Substitutions in a nanobody designed against Brevibacterium UspA

The target was the universal stress protein UspA from Brevibacterium: MTILIGYLPAPEGEAALRAGFAEAKLRSSAAVVINSQRRGSSGAPTEIGEDEIKRIVELGKESDVEVEVLQPDHEDDLPGTLNDLAVEYEAQLIVIGLRKRSAIGKFILGSQAQRILLEAEVPVLTAKA

The starting nanobody, numbered sequentially rather than by an antibody scheme, was: AVQLQASGGGFVQPGGSLRLSCAASGFITRRSILGWFRQAPGKEREFVSSIRLEDGSSNYADSVKGRFTISRDNSKNTVYLQMNSLRAEDTATYYCAKLLRYGGRLKPDYWGQGTQVTVSS

Here is the predicted structure of the unmutated complex.
Amino acid sequence: MTILIGYLPAPEGEAALRAGFAEAKLRSSAAVVINSQRRGSSGAPTEIGEDEIKRIVELGKESDVEVEVLQPDHEDDLPGTLNDLAVEYEAQLIVIGLRKRSAIGKFILGSQAQRILLEAEVPVLTAKA
Amino acid sequence: AVQLQASGGGFVQPGGSLRLSCAASGFITRRSILGWFRQAPGKEREFVSSIRLEDGSSNYADSVKGRFTISRDNSKNTVYLQMNSLRAEDTATYYCAKLLRYGGRLKPDYWGQGTQVTVSS
Repeated sequence: MTILIGYLPAPEGEAALRAGFAEAKLRSSAAVVINSQRRGSSGAPTEIGEDEIKRIVELGKESDVEVEVLQPDHEDDLPGTLNDLAVEYEAQLIVIGLRKRSAIGKFILGSQAQRILLEAEVPVLTAKA
Repeated sequence: AVQLQASGGGFVQPGGSLRLSCAASGFITRRSILGWFRQAPGKEREFVSSIRLEDGSSNYADSVKGRFTISRDNSKNTVYLQMNSLRAEDTATYYCAKLLRYGGRLKPDYWGQGTQVTVSS
């Protein structure tokens, strides 16, 4: 029993972590945090390093949630990658964050988030930053 | 986290046998696939064998078919590689790995520490 959490180092990623860990605690589930990268995007601001991984694991420990962090290469198919990993980890939920468009203060559904919502084979929980 | 501990390496004469063990813990499920890879000095790490824990279905590199047998003991979360008819070309560090299926491929994602196998020629 696991929960997958989509993560990037931004306010929406943090919202997903916190909502996902809270949900995992309620369900007595482990969490798999997925920082997925597109091939050829080395050095992108969405990539996390060892210090951030340690922070994420410690944040999960503070919530009594066992955490695994993965950085898969999704090759232009992030929703397919999430679905495959949901099967591998027998996940019951995918958690993703929504970002705010600063000029108008409203939350927007980016193209990847929209695809995840439409293509996910398990329930998706969205967290607002 | 996934932990993979490989053991059972050693020195053996050509034609001899060794049995490697890989004890797994952490995020391991019935759908998990564990495998063996090896790396000879100066070469890239190469696939040797894999096994799905749920049903025991297994695959082998052509270079080891008929000589190596992969098996599992799910009560111990342990995978074994029985290596028979060893040759000098089998000399390498052997690594246990957890493989994940995504993007239409089976990719090694977690690695154990290696165990050295040396076949004297």

All structures and effects on binding were computed, not measured.

Upon R31K/D109Y in the first trial, the complex with the target was predicted to form more readily. In CDR1, Arg31 had rested against target Glu90, and Lys31 added a salt bridge to it. In CDR3, Asp109 had only grazed target Leu70, whereas Tyr109 lay against Leu70 and Gln71 and hydrogen-bonded to the Gln71 backbone. A ring probably suited the leucine better than a carboxylate, although neither substitution was tested alone. The variant became the parent sequence.

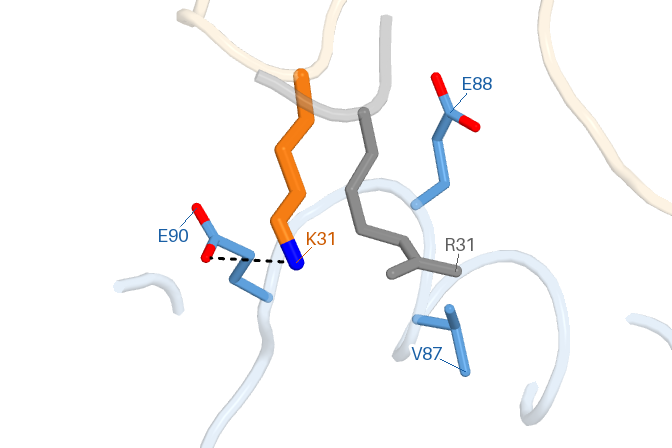
R31K beside target Val87, Glu88 and Glu90, with the old side chain in gray, the new one in orange and target residues in blue. These views use one predicted model apiece and draw its polar contacts as dashes; the discussion ignores those that don't recur across predictions.

Relative to the parent sequence, K31N/Y109T made the nanobody a poorer predicted binder. Asn31 offered target Glu90 a hydrogen bond in place of lysine's packing and salt bridge. The short Thr109 scarcely reached target Leu70 and gave up Gln71. Either loss could have mattered, and neither substitution was kept.

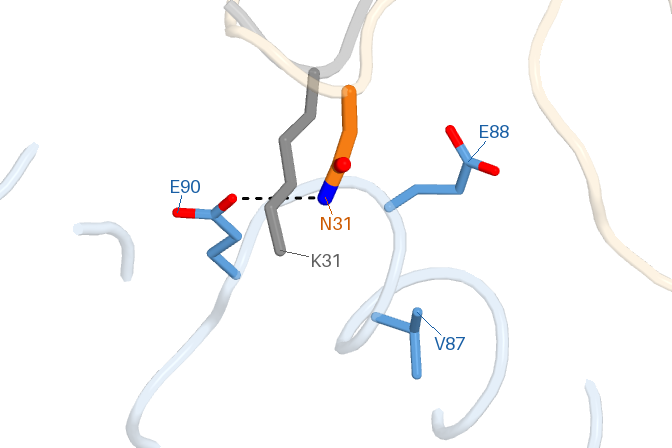
K31N with target Val87, Glu88 and Glu90.

What I33T/K107N did to modelled binding was strengthen it. Neither isoleucine nor threonine at CDR1 position 33 had a lasting contact with the target. In CDR3, Lys107 had sat near the similarly charged target Arg39, while Asn107 made no stable contact, and binder Leu100 gained packing against target Leu85. Relief of charge repulsion was a plausible cause, though an indirect effect of Thr33 could not be excluded. Both were carried forward.

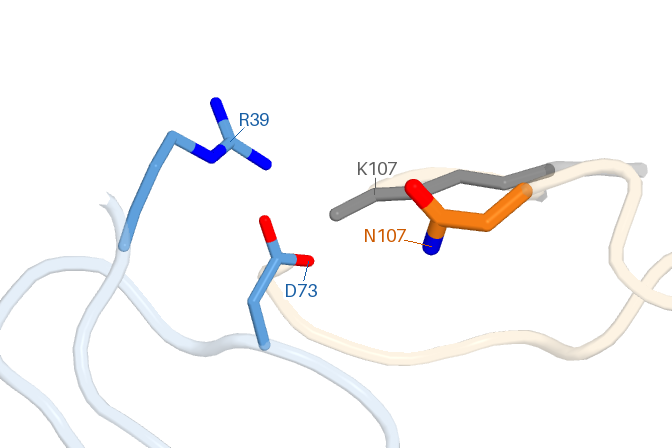
K107N with target Arg39 and Asp73.

Against the new parent sequence, Y102E in CDR3 gave weaker predicted binding. Tyr102 had covered target Pro72, Thr81 and Leu85. Glu102 retained Pro72 and hydrogen-bonded to the backbone of target Asp73, while neighbouring CDR3 residues lost contacts with target Asp84 and Glu88. A negative charge near Asp73 and Asp84 was probably unwelcome, and the substitution was dropped.

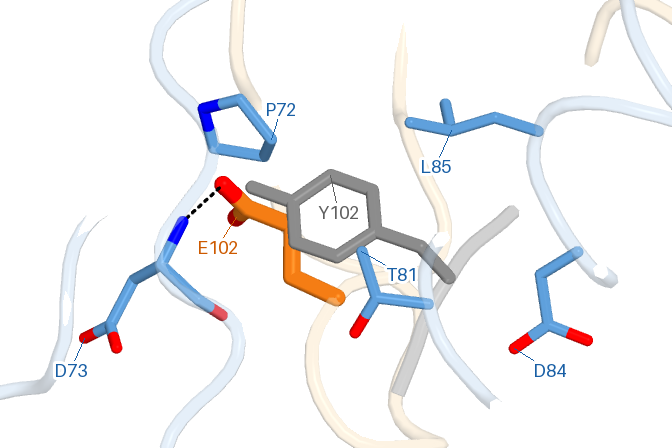
Y102E among target Pro72, Asp73, Thr81, Asp84 and Leu85.

The computed affinity of the G103H/R105Y variant came out behind that of the parent sequence. In CDR3, His103 preserved glycine's backbone hydrogen bond to target Asp84 and added contacts with Asp73. Tyr105 removed a positive charge near target Arg39 but found no steady partner, and binder Ala1 lost its backbone hydrogen bond to target Glu68. These mixed changes did not clearly explain the result. The pair was not kept.

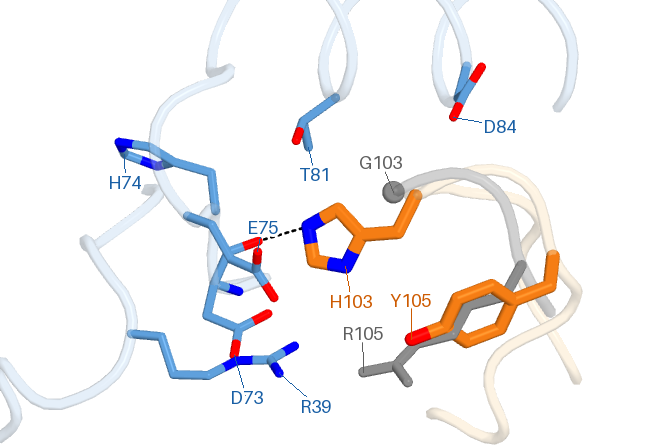
G103H/R105Y with target Arg39, Asp73, His74, Glu75, Thr81 and Asp84.

Upon K31Y/Y109Q, the complex was expected to form far less readily. Tyr31 leaned on target Glu90 as lysine had. Gln109 still met target Leu70 but lost the tyrosine's packing and hydrogen bond at Gln71. Binder Ala1 and Tyr110 also lost hydrogen bonds to target Glu68, although binder Lys98 gained a salt bridge there. A looser hold on this target strand may have contributed, and the parent sequence stayed unchanged.

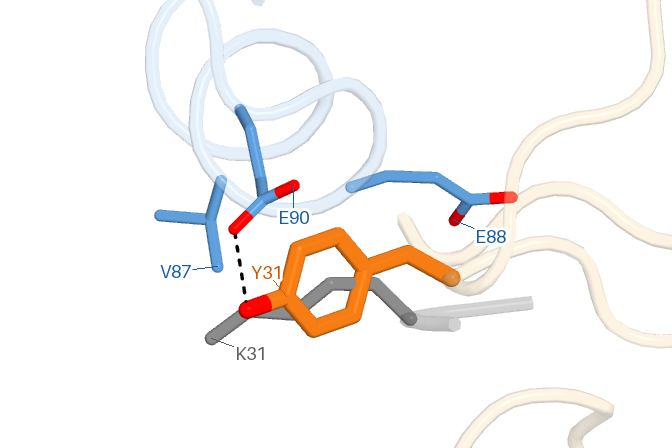
K31Y with target Val87, Glu88 and Glu90.

Relative to the parent sequence, Y102A made the nanobody a better predicted binder. Tyrosine's packing against target Pro72, Thr81 and Leu85 gave way to glancing contact with Pro72, Asp73 and Thr81. In CDR1, Phe27 gained target Val67, and Thr29 gained target Tyr89 and a hydrogen bond to the Glu88 backbone, while CDR3 lost some contacts with Asp84 and Glu88. The same surrounding changes had accompanied Y102E, so they could not alone explain the improvement. The site seemed to prefer a small, neutral side chain to a bulky or acidic one. Ala102 joined the parent sequence.

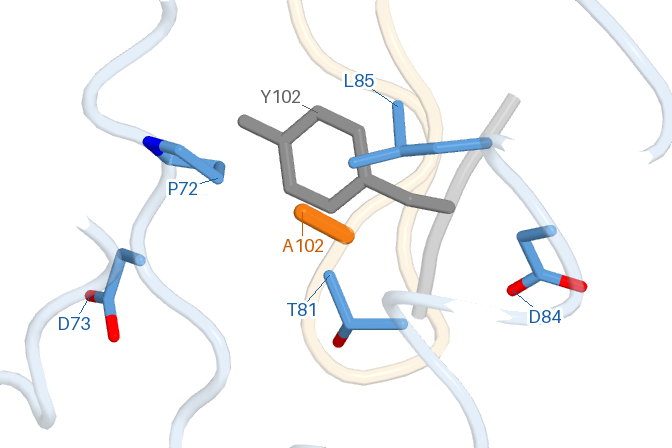
Y102A among target Pro72, Asp73, Thr81, Asp84 and Leu85.

The predicted effect of F27R/L100H was to weaken binding greatly. Phe27 had lain across target Ala30, Val32, Glu66, Val67, Glu68 and Tyr89, and Leu100 in CDR3 had nestled against target Leu70, Leu85 and Tyr89. The variant could not be placed reliably, so its contacts were unknown. Charged or polar side chains presumably fitted these largely hydrophobic patches poorly. Both substitutions were discarded.

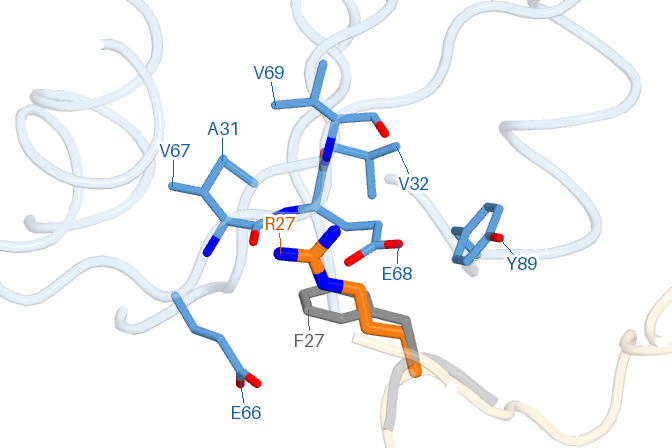
F27R, with the variant overlaid on the earlier design's pose, near target Ala31, Val32, Glu66 to Val69, and Tyr89.

Compared with the parent sequence, T29E/R101Y gave far weaker modelled binding. Glu29 stayed against target Tyr89 but lost threonine's hydrogen bond to the Glu88 backbone and brought a negative charge close to target Glu90. Tyr101 in CDR3 rested on target Asp84 as arginine had. The nanobody shifted, and its Phe27 lost target Ala30 and Val32. Repulsion at position 29 was a likely contributor, though it was not isolated. The pair was dropped.

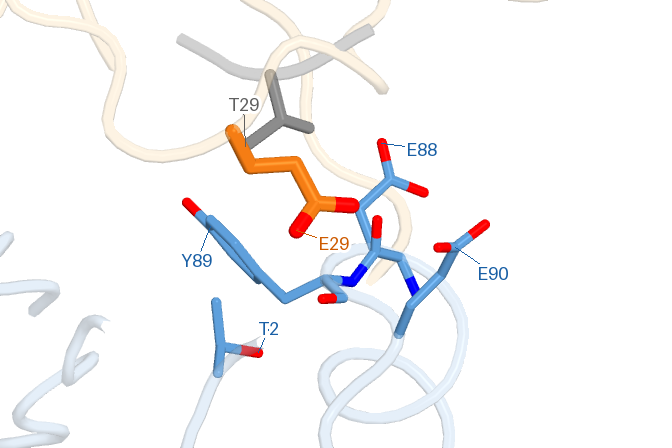
T29E, with the old binder overlaid on the new pose, near target Thr2, Glu88, Tyr89 and Glu90.

The predicted affinity of K31Y/A102Y, set against the parent sequence, came out behind. Tyr31 kept lysine's contacts with target Glu88 and Glu90 but not Val87. The restored Tyr102 pressed on target Pro72 and Thr81, while binder Gly103 lost its backbone hydrogen bond to Thr81 and binder Phe27 lost target Val32. This agreed with the earlier preference for alanine at 102 and left the share of Tyr31 uncertain. Neither was retained.

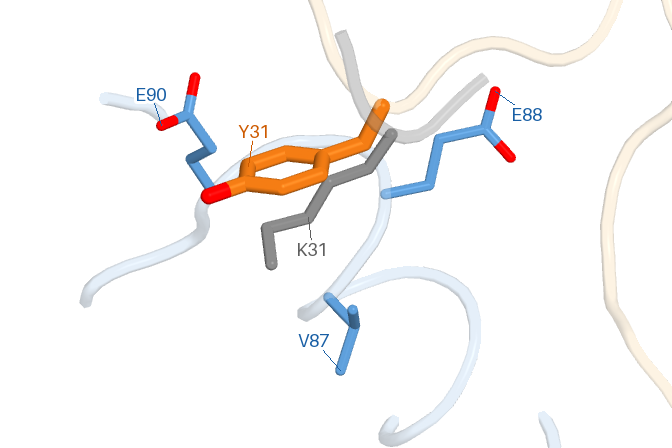
K31Y beside target Val87, Glu88 and Glu90.

With K31F/Y109Q, the modelled complex formed less readily. Phe31 likewise kept target Glu88 and Glu90 and lost Val87. Gln109 merely brushed target Gln71, without the tyrosine's hydrogen bond or its contact with Leu70. The variant probably missed the ring at 109, the positive charge near the target's glutamates, or both, and it was set aside.

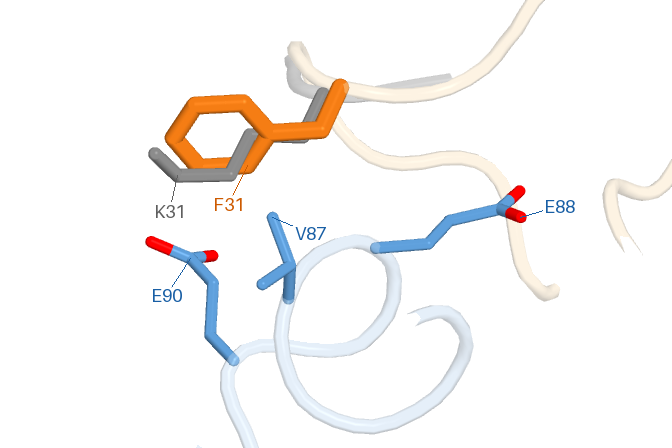
K31F beside target Val87, Glu88 and Glu90.

Relative to the parent sequence, L100F/Y109V made the nanobody a far poorer predicted binder. Leu100 and Tyr109 had both rested on target Leu70, and no dependable arrangement of the complex emerged without them. Both replacements were hydrophobic, which suggested that shape also mattered: phenylalanine may have been too large, or valine too short. The parent sequence was kept.

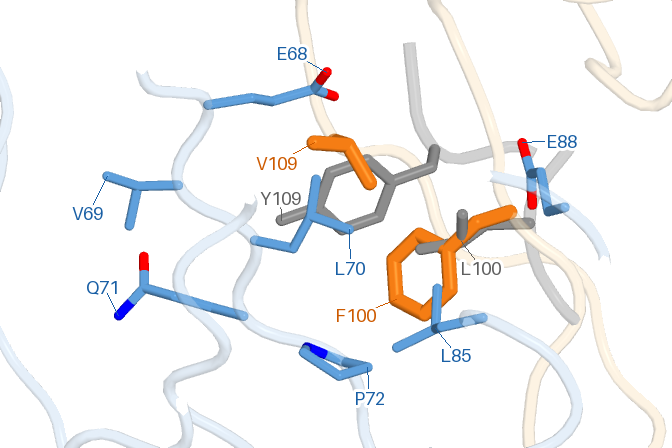
L100F/Y109V with target Glu68 to Pro72, Leu85 and Glu88.

What G103F/Y109N did to computed binding was weaken it sharply. The backbone of Gly103 had hydrogen-bonded to target Thr81 and to the backbone of target Asp73, while Tyr109 had held target Leu70 and Gln71. The variant's position was too uncertain to assign contacts. Phenylalanine might have obstructed the close approach that glycine allowed, but losing the tyrosine could also have been responsible. Neither substitution went forward.

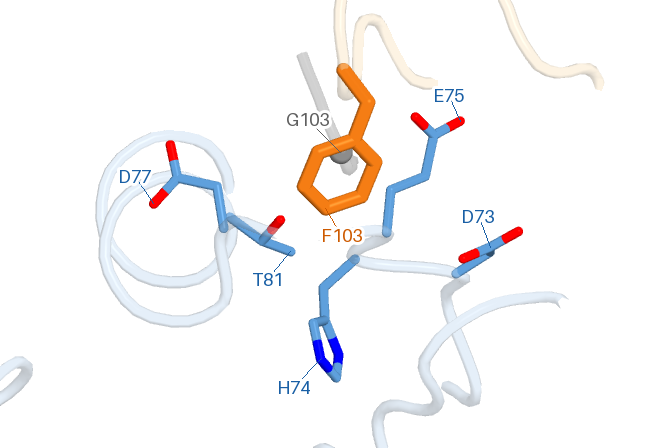
G103F, with the variant overlaid on the earlier design's pose, near target Asp73, His74, Glu75, Asp77 and Thr81.

Against the parent sequence, L100S/Y110E was predicted to bind far more weakly. Leu100 had occupied the patch formed by target Leu70, Leu85 and Tyr89, and Tyr110 in CDR3 had touched Leu70 and hydrogen-bonded to target Glu68. No trustworthy pose was found for the variant. Serine would be expected to leave the patch poorly covered, and glutamate to repel Glu68. Both were rejected.

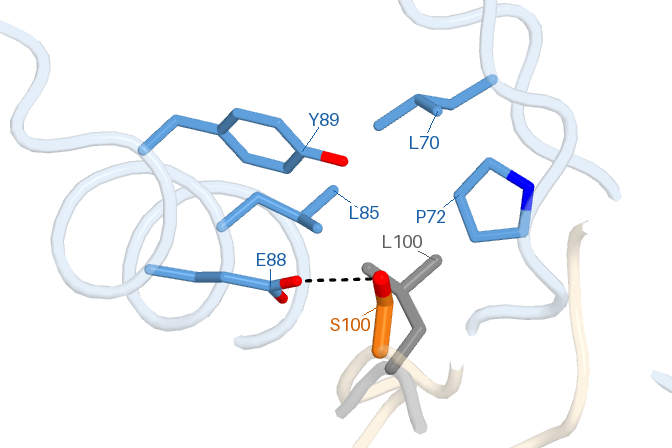
L100S with target Leu70, Pro72, Leu85, Glu88 and Tyr89.

The modelled affinity of the R105L variant came out far behind that of the parent sequence. Arg105 had formed a salt bridge with target Glu75, whereas Leu105 only skimmed target Arg39. Binder Ala1 lost its hydrogen bond to target Glu68, and new backbone hydrogen bonds from binder Gly103 and Gly104 to target Asp84 did not compensate. This single substitution showed the value of the arginine, probably through its charge, although the salt bridge had not appeared in every earlier parent sequence. Arg105 stayed.

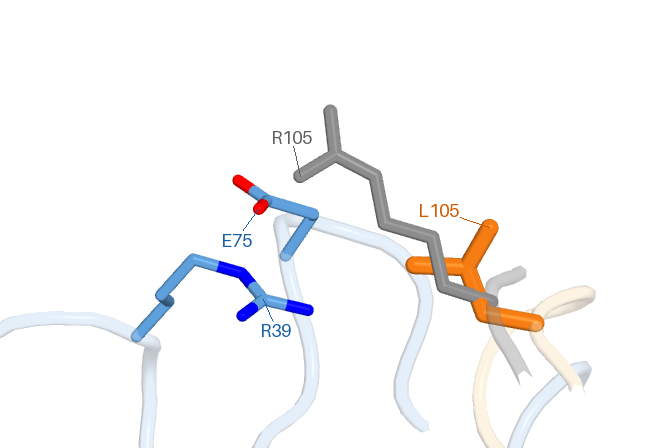
R105L with target Arg39 and Glu75.

Upon L99F in CDR3, the complex was predicted to form far less readily. Both leucine and phenylalanine made only marginal contact with target Glu88. Binder Ala1 lost its hydrogen bond to target Glu68 and binder Thr29 its packing against target Tyr89, while binder Tyr110 gained packing against Glu68. The direct contacts did not explain so large an effect, though the ring may have disturbed the loop's shape. Leu99 was retained.

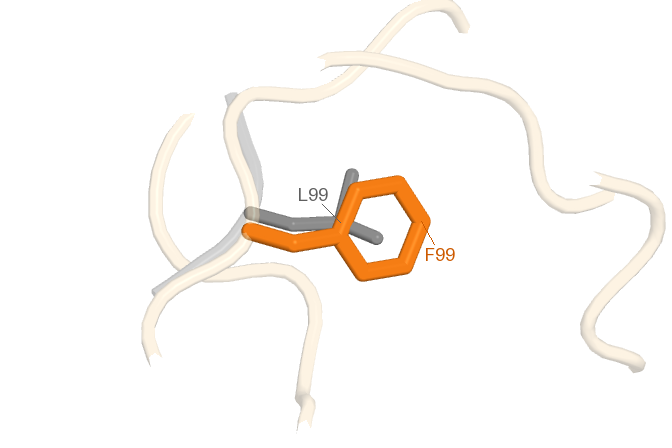
L99F, with no target residue close enough to be drawn.

The best design overall carried R31K/I33T/Y102A/K107N/D109Y. It was predicted to bind far better than the starting nanobody, and its interface was modelled with confidence.

Its sequence was: AVQLQASGGGFVQPGGSLRLSCAASGFITRKSTLGWFRQAPGKEREFVSSIRLEDGSSNYADSVKGRFTISRDNSKNTVYLQMNSLRAEDTATYYCAKLLRAGGRLNPYYWGQGTQVTVSS

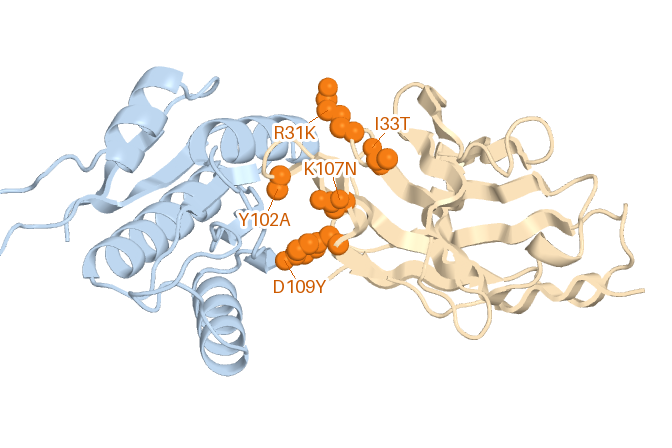
The whole final complex, with the target in pale blue, the binder in pale orange and the side chains that differ from the start as orange spheres.

The predictions favored a binder that covered the target's hydrophobic patches with well-fitted side chains. These were an aromatic Phe27 against target Ala30, Val32 and Tyr89, an aliphatic Leu100 against target Leu70, Leu85 and Tyr89, and tyrosines at 109 and 110 that combined packing on Leu70 with hydrogen bonds to target Gln71 and Glu68. Around them, the acidic surface suited positive charges and hydrogen-bonding groups: binder Arg105 at target Glu75, Lys31 near target Glu90, and Thr29, Ser32 and Lys98 at target Glu88. Small residues at binder positions 102 and 103 appeared to let the CDR3 backbone approach target Asp73 and Thr81.

The predictions disfavored acidic side chains at binder positions 29, 102, 109 and 110, rings at 31, 99, 100 and 103, polar replacements at 27 and 100, loss of Arg105 or Tyr109, and possibly a positive charge at 107 near target Arg39. Most of these preferences rested on paired substitutions and remained tentative. Those isolated by single substitutions were for leucine at 99, alanine at 102 and arginine at 105.